# Side-chain swaps in a minibinder against Rex

The target is the bacterial redox-sensing transcriptional repressor Rex.

Target sequence: MKYNYSDIPEITVRRLSVYFHILKCLKDNNVEFISSKQLASLAHTNAVSVRKDFSYFGEFGKKHIGYNVNYLMKSIMKILNISKKNSYIIVGYGNLGTAISFFPGFKDENFFLKGIFDIKEEIIGKEPIEGVKVMHIDELNDFVKENRIKFAILSTPMNVAQVVSEKLAKAGIKGILNMTGRHIRVPEKTLVFDINIVTGLEWLSYFISKKGDKK

Starting binder: SSEELVELIKEVLEKAKDPDFVAAFAFAVQTFIMYGYSIKDLKVLAKLFLVMAENYDPKKIRELLKELPPKAREYMTKFLKLFKEKNGIKDNN

The predicted pose of the binder on its target:
Amino acid sequence: MKYNYSDIPEITVRRLSVYFHILKCLKDNNVEFISSKQLASLAHTNAVSVRKDFSYFGEFGKKHIGYNVNYLMKSIMKILNISKKNSYIIVGYGNLGTAISFFPGFKDENFFLKGIFDIKEEIIGKEPIEGVKVMHIDELNDFVKENRIKFAILSTPMNVAQVVSEKLAKAGIKGILNMTGRHIRVPEKTLVFDINIVTGLEWLSYFISKKGDKK
Amino acid sequence: SSEELVELIKEVLEKAKDPDFVAAFAFAVQTFIMYGYSIKDLKVLAKLFLVMAENYDPKKIRELLKELPPKAREYMTKFLKLFKEKNGIKDNN
């Protein structure tokens, strides 16, 4: 069965990432099969949504047996294009960029940090991650082209976000994870995903307060 | 308690003037939540960021780090090393 990815809801794609992490944990604990109800409970959704999400990509479950954990996990990797290594860079190595560079979860989805770029002399040349040095932003274009980097995390100050995003697009970056909080404009061929990380913290603070109090 | 965590988060948000620092705090909190750390661990994380935002006290930082589970401690130790270097902070042991 073949799918046109333009017909798939964005929320389905987002939930696939959640399912992947759950399935990986289950595989690590030697669980071979899981029902749509069990997966939905762990993913904080409902069984109808789980079944609908996977129906876009084929049949993965067996009646009364459920989903094969390993097979479903590998199928999601193919759907999300994370079964192969994907290289990324960080541009802007302030406090946020530093926190991101130590986040282990990107490797779990085959995203590997290859370069870090900044303008600050005090950090250029440092190797905060083994095999990954902080480089001056002037080296960005050549590095991206030589290493065929397609993904970038943009964590610069807001006031330079637009100029740096233009440099990234010109260098051949195909996808920008924009964490600056500023809207950026790049050529249509460059995809931009905007994240406001502080809004997420405010949302979590509210819900932690409500759930913790009720125990 | 979760109420104490909310107050600590509010205090970090009020004391931190640098949006980049606030974003780093937000990212670290989400990382801890993603990996299933307790409310107690999240309070320690918030206290670490509060100390960084107000007046970096190496003794208080070392005490707070000891309260974290090993992997959370490793994450924050790496972050703090670069934070100190970027801000010209030197610890004497």

All structures here are computer models, and all binding effects are predicted from them rather than measured.

## Step 1: serine in place of Asp20, methionine in place of Phe79

Problem: The parent is the best binder so far, initially the starting design. How does it respond to these swaps in its helices 2 and 5?

Solution: Predicted binding is greatly reduced, and no reliable complex emerges. In the parent, Asp20 hydrogen-bonds to Rex's Asn95 and the backbone of Asn95 and Leu96, while Phe79 rests on Rex's Asn95, Thr98 and Ala99. Short, neutral serine may fail to replace those bonds, though methionine could share the blame.

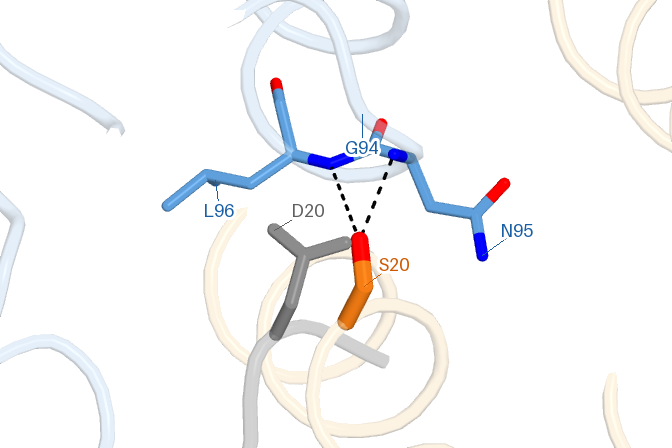
Serine in place of binder Asp20 near Rex's Gly94, Asn95 and Leu96, with the old side chain gray, the new orange and target residues blue. Each close-up shows one of several predicted models, with close polar atoms joined by dashes; only those that persist from model to model count as bonds in the text.

## Step 2: histidine in place of Ser2, asparagine in place of Tyr75

Problem: What follows from these polar swaps in binder helices 1 and 5?

Solution: Predicted binding is essentially unchanged. His2 drops serine's hydrogen bond to Rex's Asp213. Asn75 trades tyrosine's bond to Rex's Ala99 backbone for one to the Phe102 backbone, and touches Phe103. Gains and losses may cancel, so the parent stays.

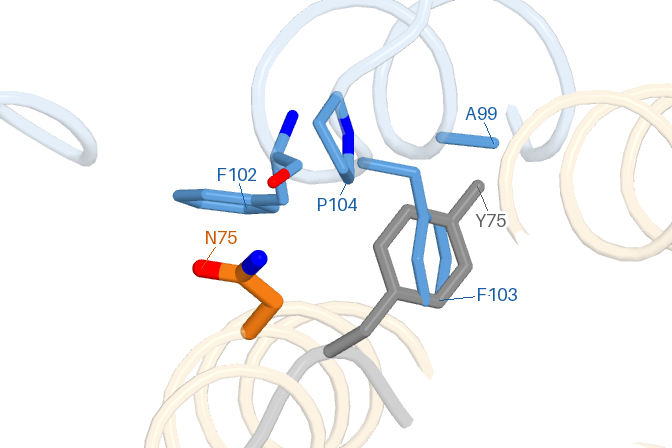
Asparagine in place of binder Tyr75, with Rex's Ala99, Phe102 and Phe103.

## Step 3: glutamate in place of Asp20, leucine in place of Gln30

Problem: Both swaps lie in binder helix 2, and one preserves a charge. What happens?

Solution: The variant scores far below the parent and has no dependable predicted placement. Glutamate's extra carbon may misalign Asp20's hydrogen bonds. However, Gln30, which lies against Rex's Ile197 and Leu204, changes too, so the cause is uncertain.

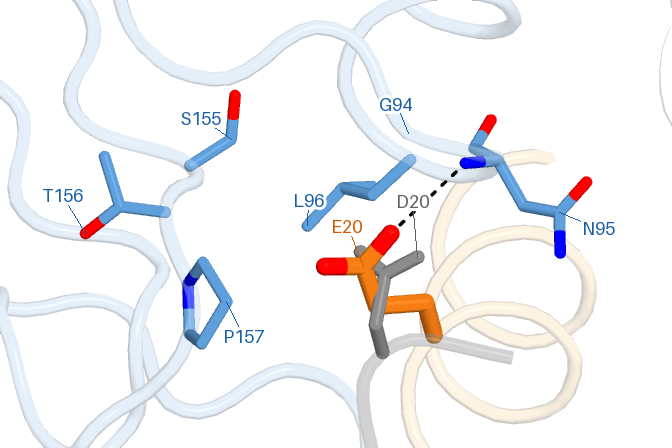
Glutamate in place of binder Asp20, with Rex's Gly94, Asn95 and Leu96.

## Step 4: glycine in place of Ala24, tryptophan in place of Phe79

Problem: How does the binder fare with less bulk in helix 2 and more in helix 5?

Solution: The pair is computed to be highly unfavorable. Gly24 only grazes Rex's Asn95, where alanine packed, while Trp79 keeps phenylalanine's partners. Glycine may loosen the helix, or the larger ring may fit awkwardly.

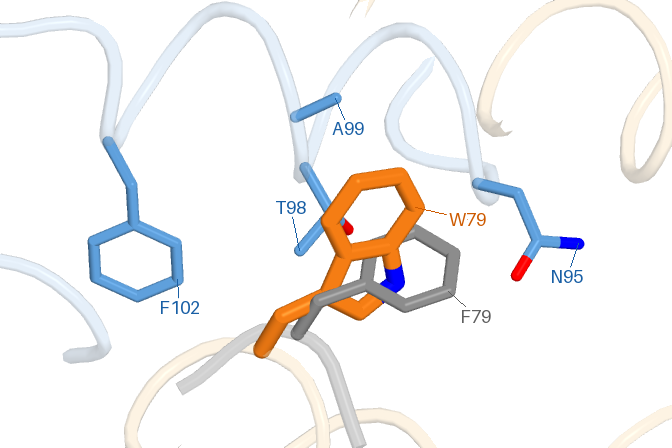
Tryptophan in place of binder Phe79, with Rex's Asn95, Thr98 and Ala99.

## Step 5: asparagine in place of Ile9, serine in place of Ala26

Problem: What is the effect of making these positions in binder helices 1 and 2 polar?

Solution: Predicted binding holds about level, and the parent stays. Asn9 largely loses isoleucine's contact with Rex's Leu201. Ser26 keeps alanine's packing on Rex's Ile197 and Leu201 and hydrogen-bonds to the Ile197 backbone, perhaps compensating.

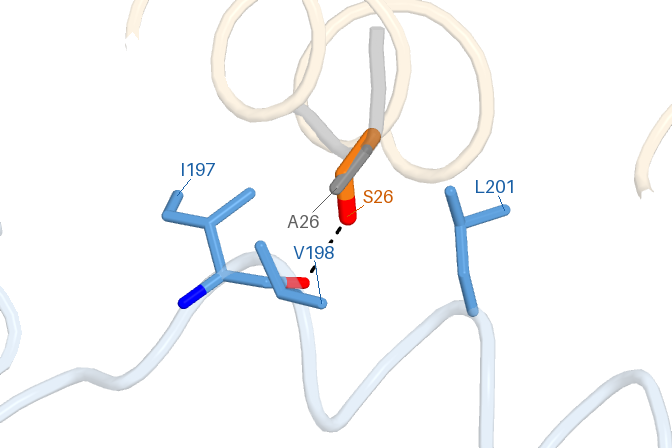
Serine in place of binder Ala26, with Rex's Ile197, Val198 and Leu201.

## Step 6: asparagine in place of Gln30, leucine in place of Phe79

Problem: Both binder side chains shrink. How does the design compare?

Solution: Predicted binding is sharply reduced. Asn30 no longer reaches Rex's Ile197 and Leu204, and Leu79 loses Rex's Asn95. Thinner packing at both sites plausibly outweighs a new hydrogen bond from binder Tyr35 to Rex's Asp108.

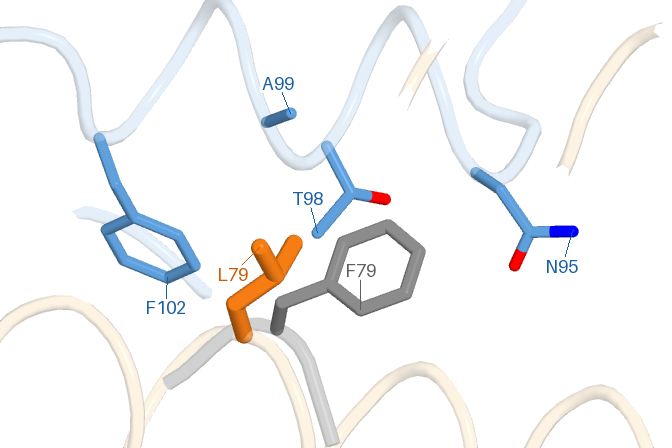
Leucine in place of binder Phe79, with Rex's Asn95, Thr98 and Ala99.

## Step 7: glutamine in place of Tyr75, proline in place of Glu85

Problem: What do these two swaps in binder helix 5 do?

Solution: The design scores below the parent in predicted binding. Gln75 touches Rex's Phe102 and Phe103 but lacks the backbone bond that tyrosine or asparagine makes. Pro85 loses the salt bridge to Rex's Lys126. It may also distort the helix, since neighboring Lys86 loses its bond to Rex's Tyr93 backbone.

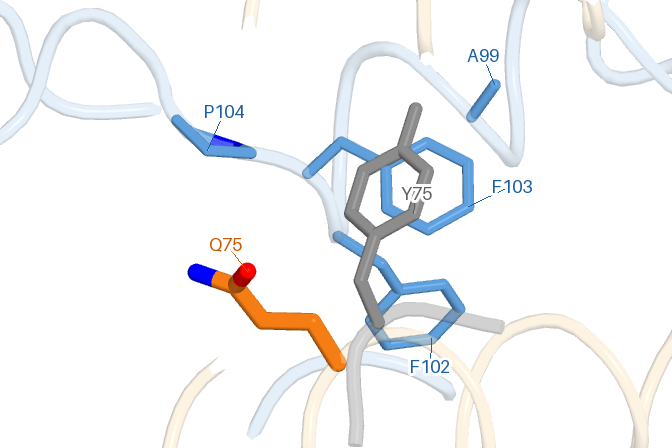
Glutamine in place of binder Tyr75, with Rex's Ala99, Phe102 and Phe103.

## Step 8: alanine in place of Gln30, threonine in place of Val44

Problem: How do these swaps in binder helices 2 and 3 affect the complex?

Solution: Predicted binding is reduced. Ala30 gives up glutamine's packing on Rex's Ile197 and Leu204. Position 44 has no stable contact with Rex either way, making position 30 the likelier cause, although threonine could affect folding.

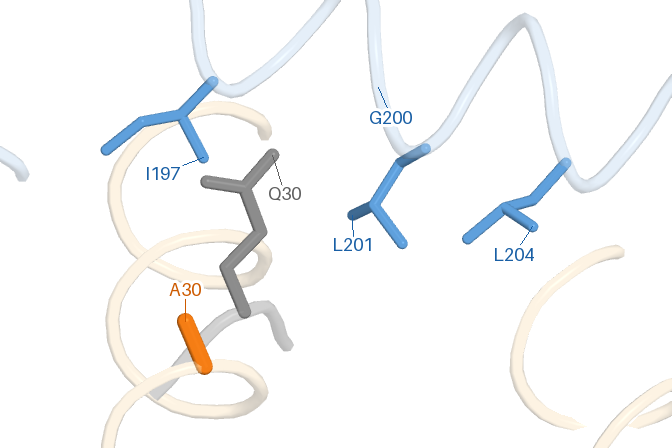
Alanine in place of binder Gln30, with Rex's Ile197 and Leu204.

## Step 9: asparagine in place of Phe27, tryptophan in place of Thr31

Problem: What if an aromatic ring leaves one turn of binder helix 2 and another appears on the next?

Solution: This is computed to be very unfavorable, leaving no trustworthy complex. Phe27 normally nestles among Rex's Leu96, Ala99, Ile100, Phe103, Met179 and Ile197, a hydrophobic pocket ill suited to small, polar asparagine. Tryptophan may also crowd Rex's Phe103, which Thr31 touches.

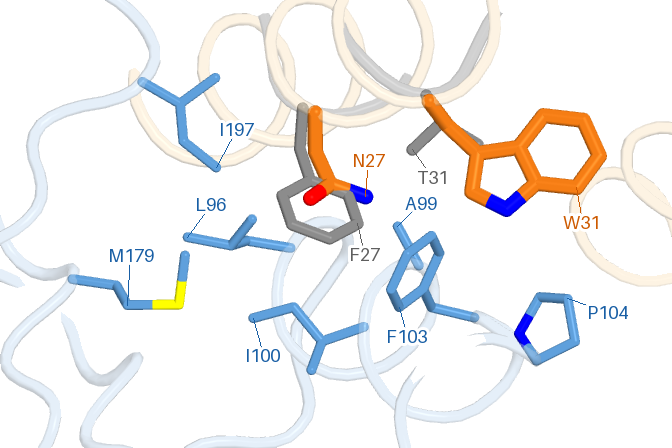
Asparagine in place of binder Phe27 and tryptophan in place of Thr31, with Rex's Leu96, Phe103 and Met179.

## Step 10: leucine in place of Ala23, isoleucine in place of Leu82

Problem: How do these hydrophobic swaps in binder helices 2 and 5 fare?

Solution: Predicted binding shows no clear change, so the parent stays. Leu23 extends beyond Rex's Leu96 to Ile197 and Val198, but binder Val22 loses Val198. Ile82 keeps Rex's Thr98, Phe102 and Pro128 while losing Tyr93. Packing seems merely redistributed.

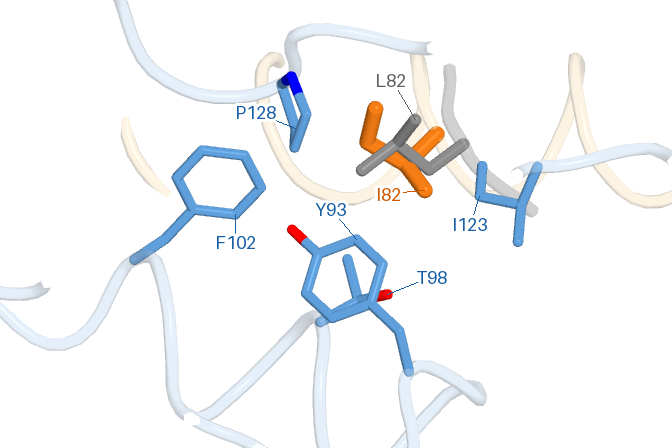
Isoleucine in place of binder Leu82, with Rex's Tyr93, Thr98, Phe102 and Pro128.

## Step 11: phenylalanine in place of Leu13, methionine in place of Phe21

Problem: What happens when binder helix 1 gains a ring and helix 2 loses one?

Solution: The swaps are computed to be unfavorable. The original residues hardly touch Rex, whereas Phe13 packs against its Leu201, Glu202 and Ser205, and Met21 against its Asn95. These added contacts do not explain the decline.

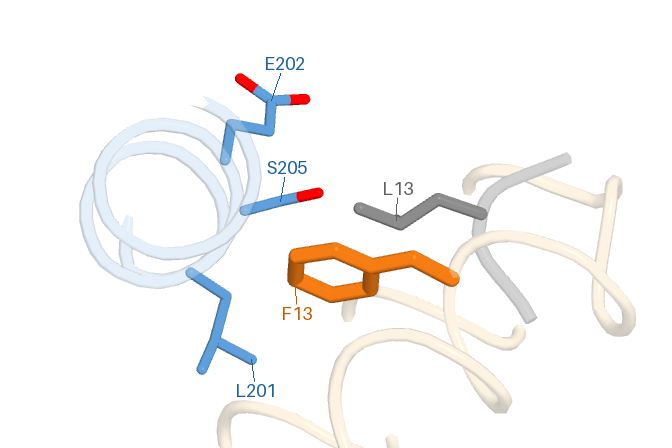
Phenylalanine in place of binder Leu13, with Rex's Leu201, Glu202 and Ser205.

## Step 12: histidine in place of Asp20, phenylalanine in place of Tyr35

Problem: How does the design respond to these swaps near opposite ends of binder helix 2?

Solution: It scores far below the parent, with no credible binding geometry predicted. Histidine cannot easily mimic aspartate's compact carboxylate, and phenylalanine lacks the hydroxyl that likely links Tyr35 to Rex's Gly105 backbone. Either loss could matter.

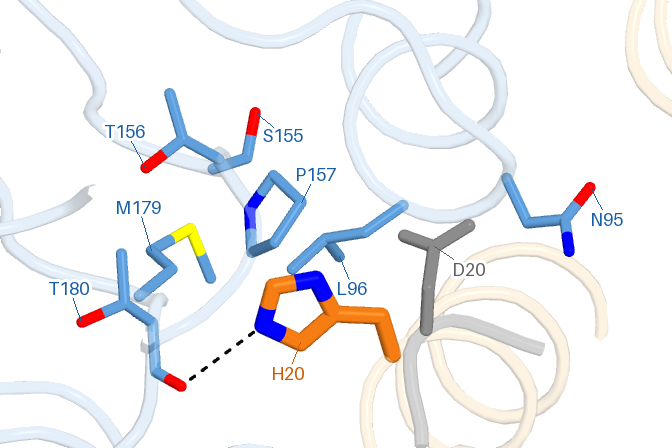
Histidine in place of binder Asp20, with Rex's Asn95 and Leu96.

## Step 13: leucine in place of Val29, leucine in place of Phe83

Problem: What results from these leucines in binder helices 2 and 5?

Solution: Predicted binding is much reduced. Leu29 only brushes Rex's Leu201, where valine packed, while Leu83 gains contact with Rex's Asn95. Binder Met34 and Tyr35 lose Rex's Phe103 as Ala28 gains it, suggesting that helix 2 shifts.

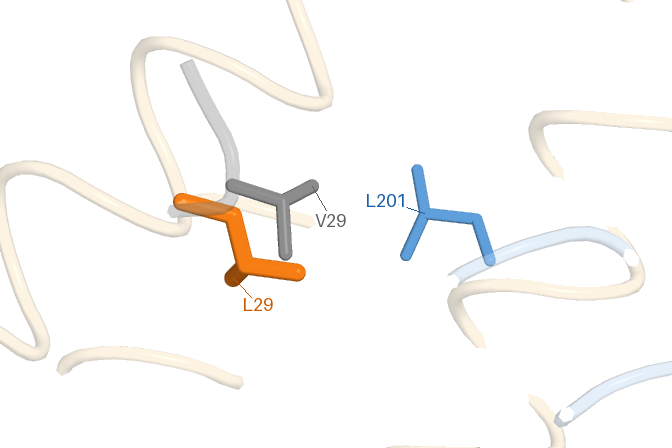
Leucine in place of binder Val29, with Rex's Leu201.

## Step 14: valine in place of Thr31, arginine in place of Lys86

Problem: One swap removes a hydroxyl from binder helix 2, and the other preserves a charge in helix 5. What follows?

Solution: Predicted binding is improved, and this design becomes the parent. Val31 keeps threonine's contact with Rex's Phe103, offering it a fully nonpolar surface. Arg86 retains lysine's hydrogen bonds to Rex's Thr98 and the Tyr93 and Gly94 backbone, loses contact with Ile123, and adds a bond to Asn95. Either swap could supply the gain.

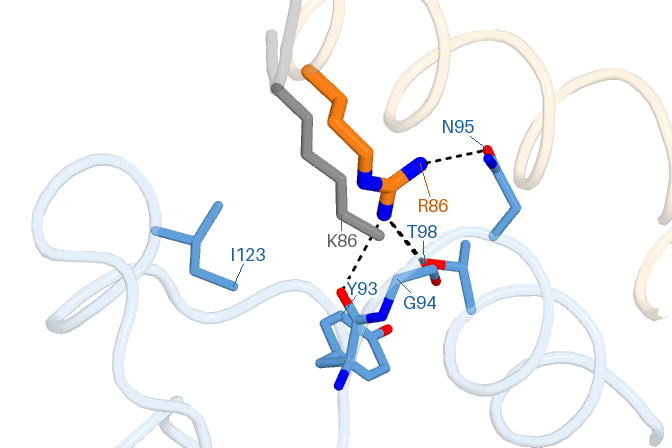
Arginine in place of binder Lys86, with Rex's Tyr93, Gly94, Asn95 and Thr98.

## Step 15: tryptophan in place of Lys10, tyrosine in place of Lys78

Problem: How does the new parent take aromatic swaps in helices 1 and 5?

Solution: The variant scores far below it in predicted binding. Trp10 gains packing and a hydrogen bond with Rex's Ser205, and Tyr78 touches Rex's Phe102 as lysine did. The contacts leave this drop unexplained.

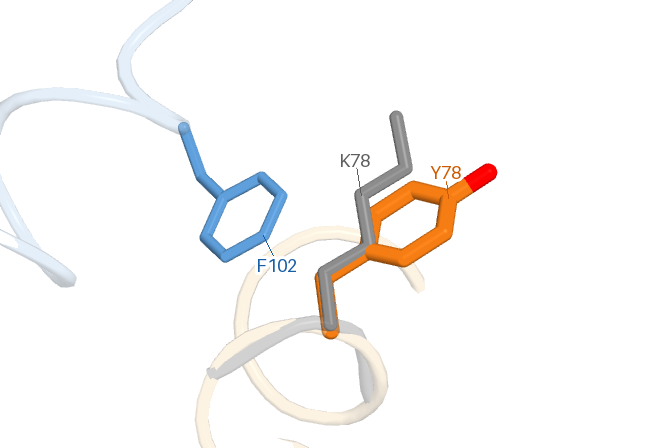
Tyrosine in place of binder Lys78, with Rex's Phe102.

## Step 16: tyrosine in place of Pro19, leucine in place of Glu85

Problem: With Val31 and Arg86 retained, what do these swaps in binder helices 2 and 5 do?

Solution: The pair is computed to be favorable and is kept. Where proline made no lasting contact, Tyr19 lies against Rex's Met158, Thr180, Gly181 and Val198 and hydrogen-bonds to Asn196. Leu85 exchanges the salt bridge for packing on Rex's Ile123 and Lys126. Both plausibly bury more surface, but their contributions cannot be separated.

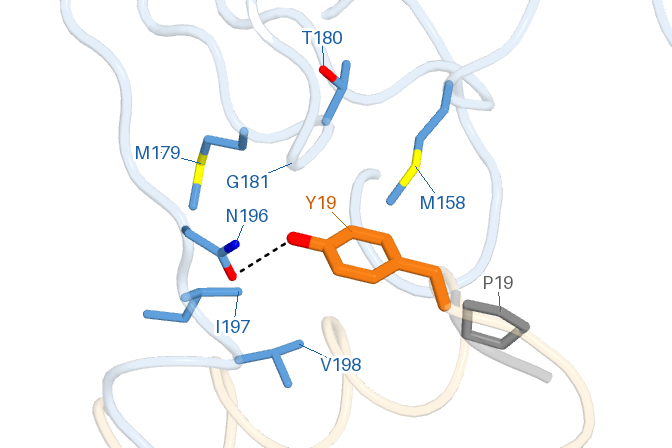
Tyrosine in place of binder Pro19, with Rex's Met158, Thr180, Gly181, Asn196 and Val198.

## The final design

The best design overall carries Tyr19, Val31, Leu85 and Arg86. Its predicted binding is greatly improved over the start, and its interface is modelled with confidence.

Final sequence: SSEELVELIKEVLEKAKDYDFVAAFAFAVQVFIMYGYSIKDLKVLAKLFLVMAENYDPKKIRELLKELPPKAREYMTKFLKLFKLRNGIKDNN

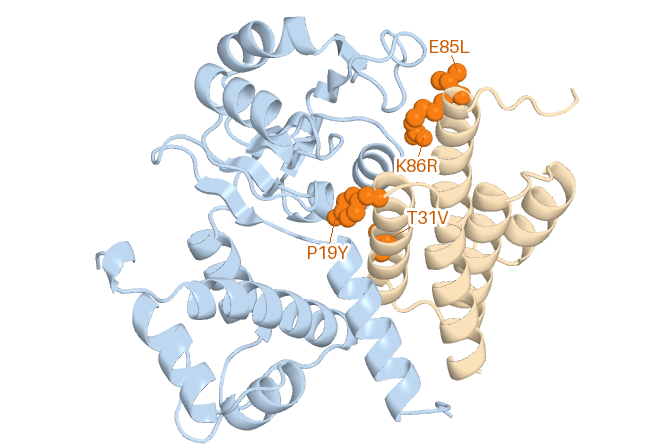
The final complex, with Rex pale blue, the binder pale orange and the changed side chains as orange spheres.

## What Rex wants from a binder

Because the swaps come in pairs, single-position preferences are inferences. Along binder helix 2, the predictions favor aspartate at 20 for the backbone around Rex's Asn95 and Leu96, phenylalanine at 27 for the hydrophobic pocket, and tyrosine at 19 to combine packing with a hydrogen bond. Small residues at 24 and 26, valine at 29 and 31, glutamine at 30 and tyrosine at 35 complete this face.

On helix 5, they favor a backbone-bonding residue at 75, phenylalanine at 79, aliphatic side chains at 82 and 85, and arginine at 86 to donate hydrogen bonds around Rex's Gly94. The bond from binder Ser2 to Rex's Asp213 appears dispensable, as the final design lacks it.

The predictions argue against replacing Asp20, Phe27 or Phe79, shortening Gln30, and putting glycine at 24 or proline at 85. They also caution against adding aromatic bulk simply to gain contacts, as at binder positions 10 and 13.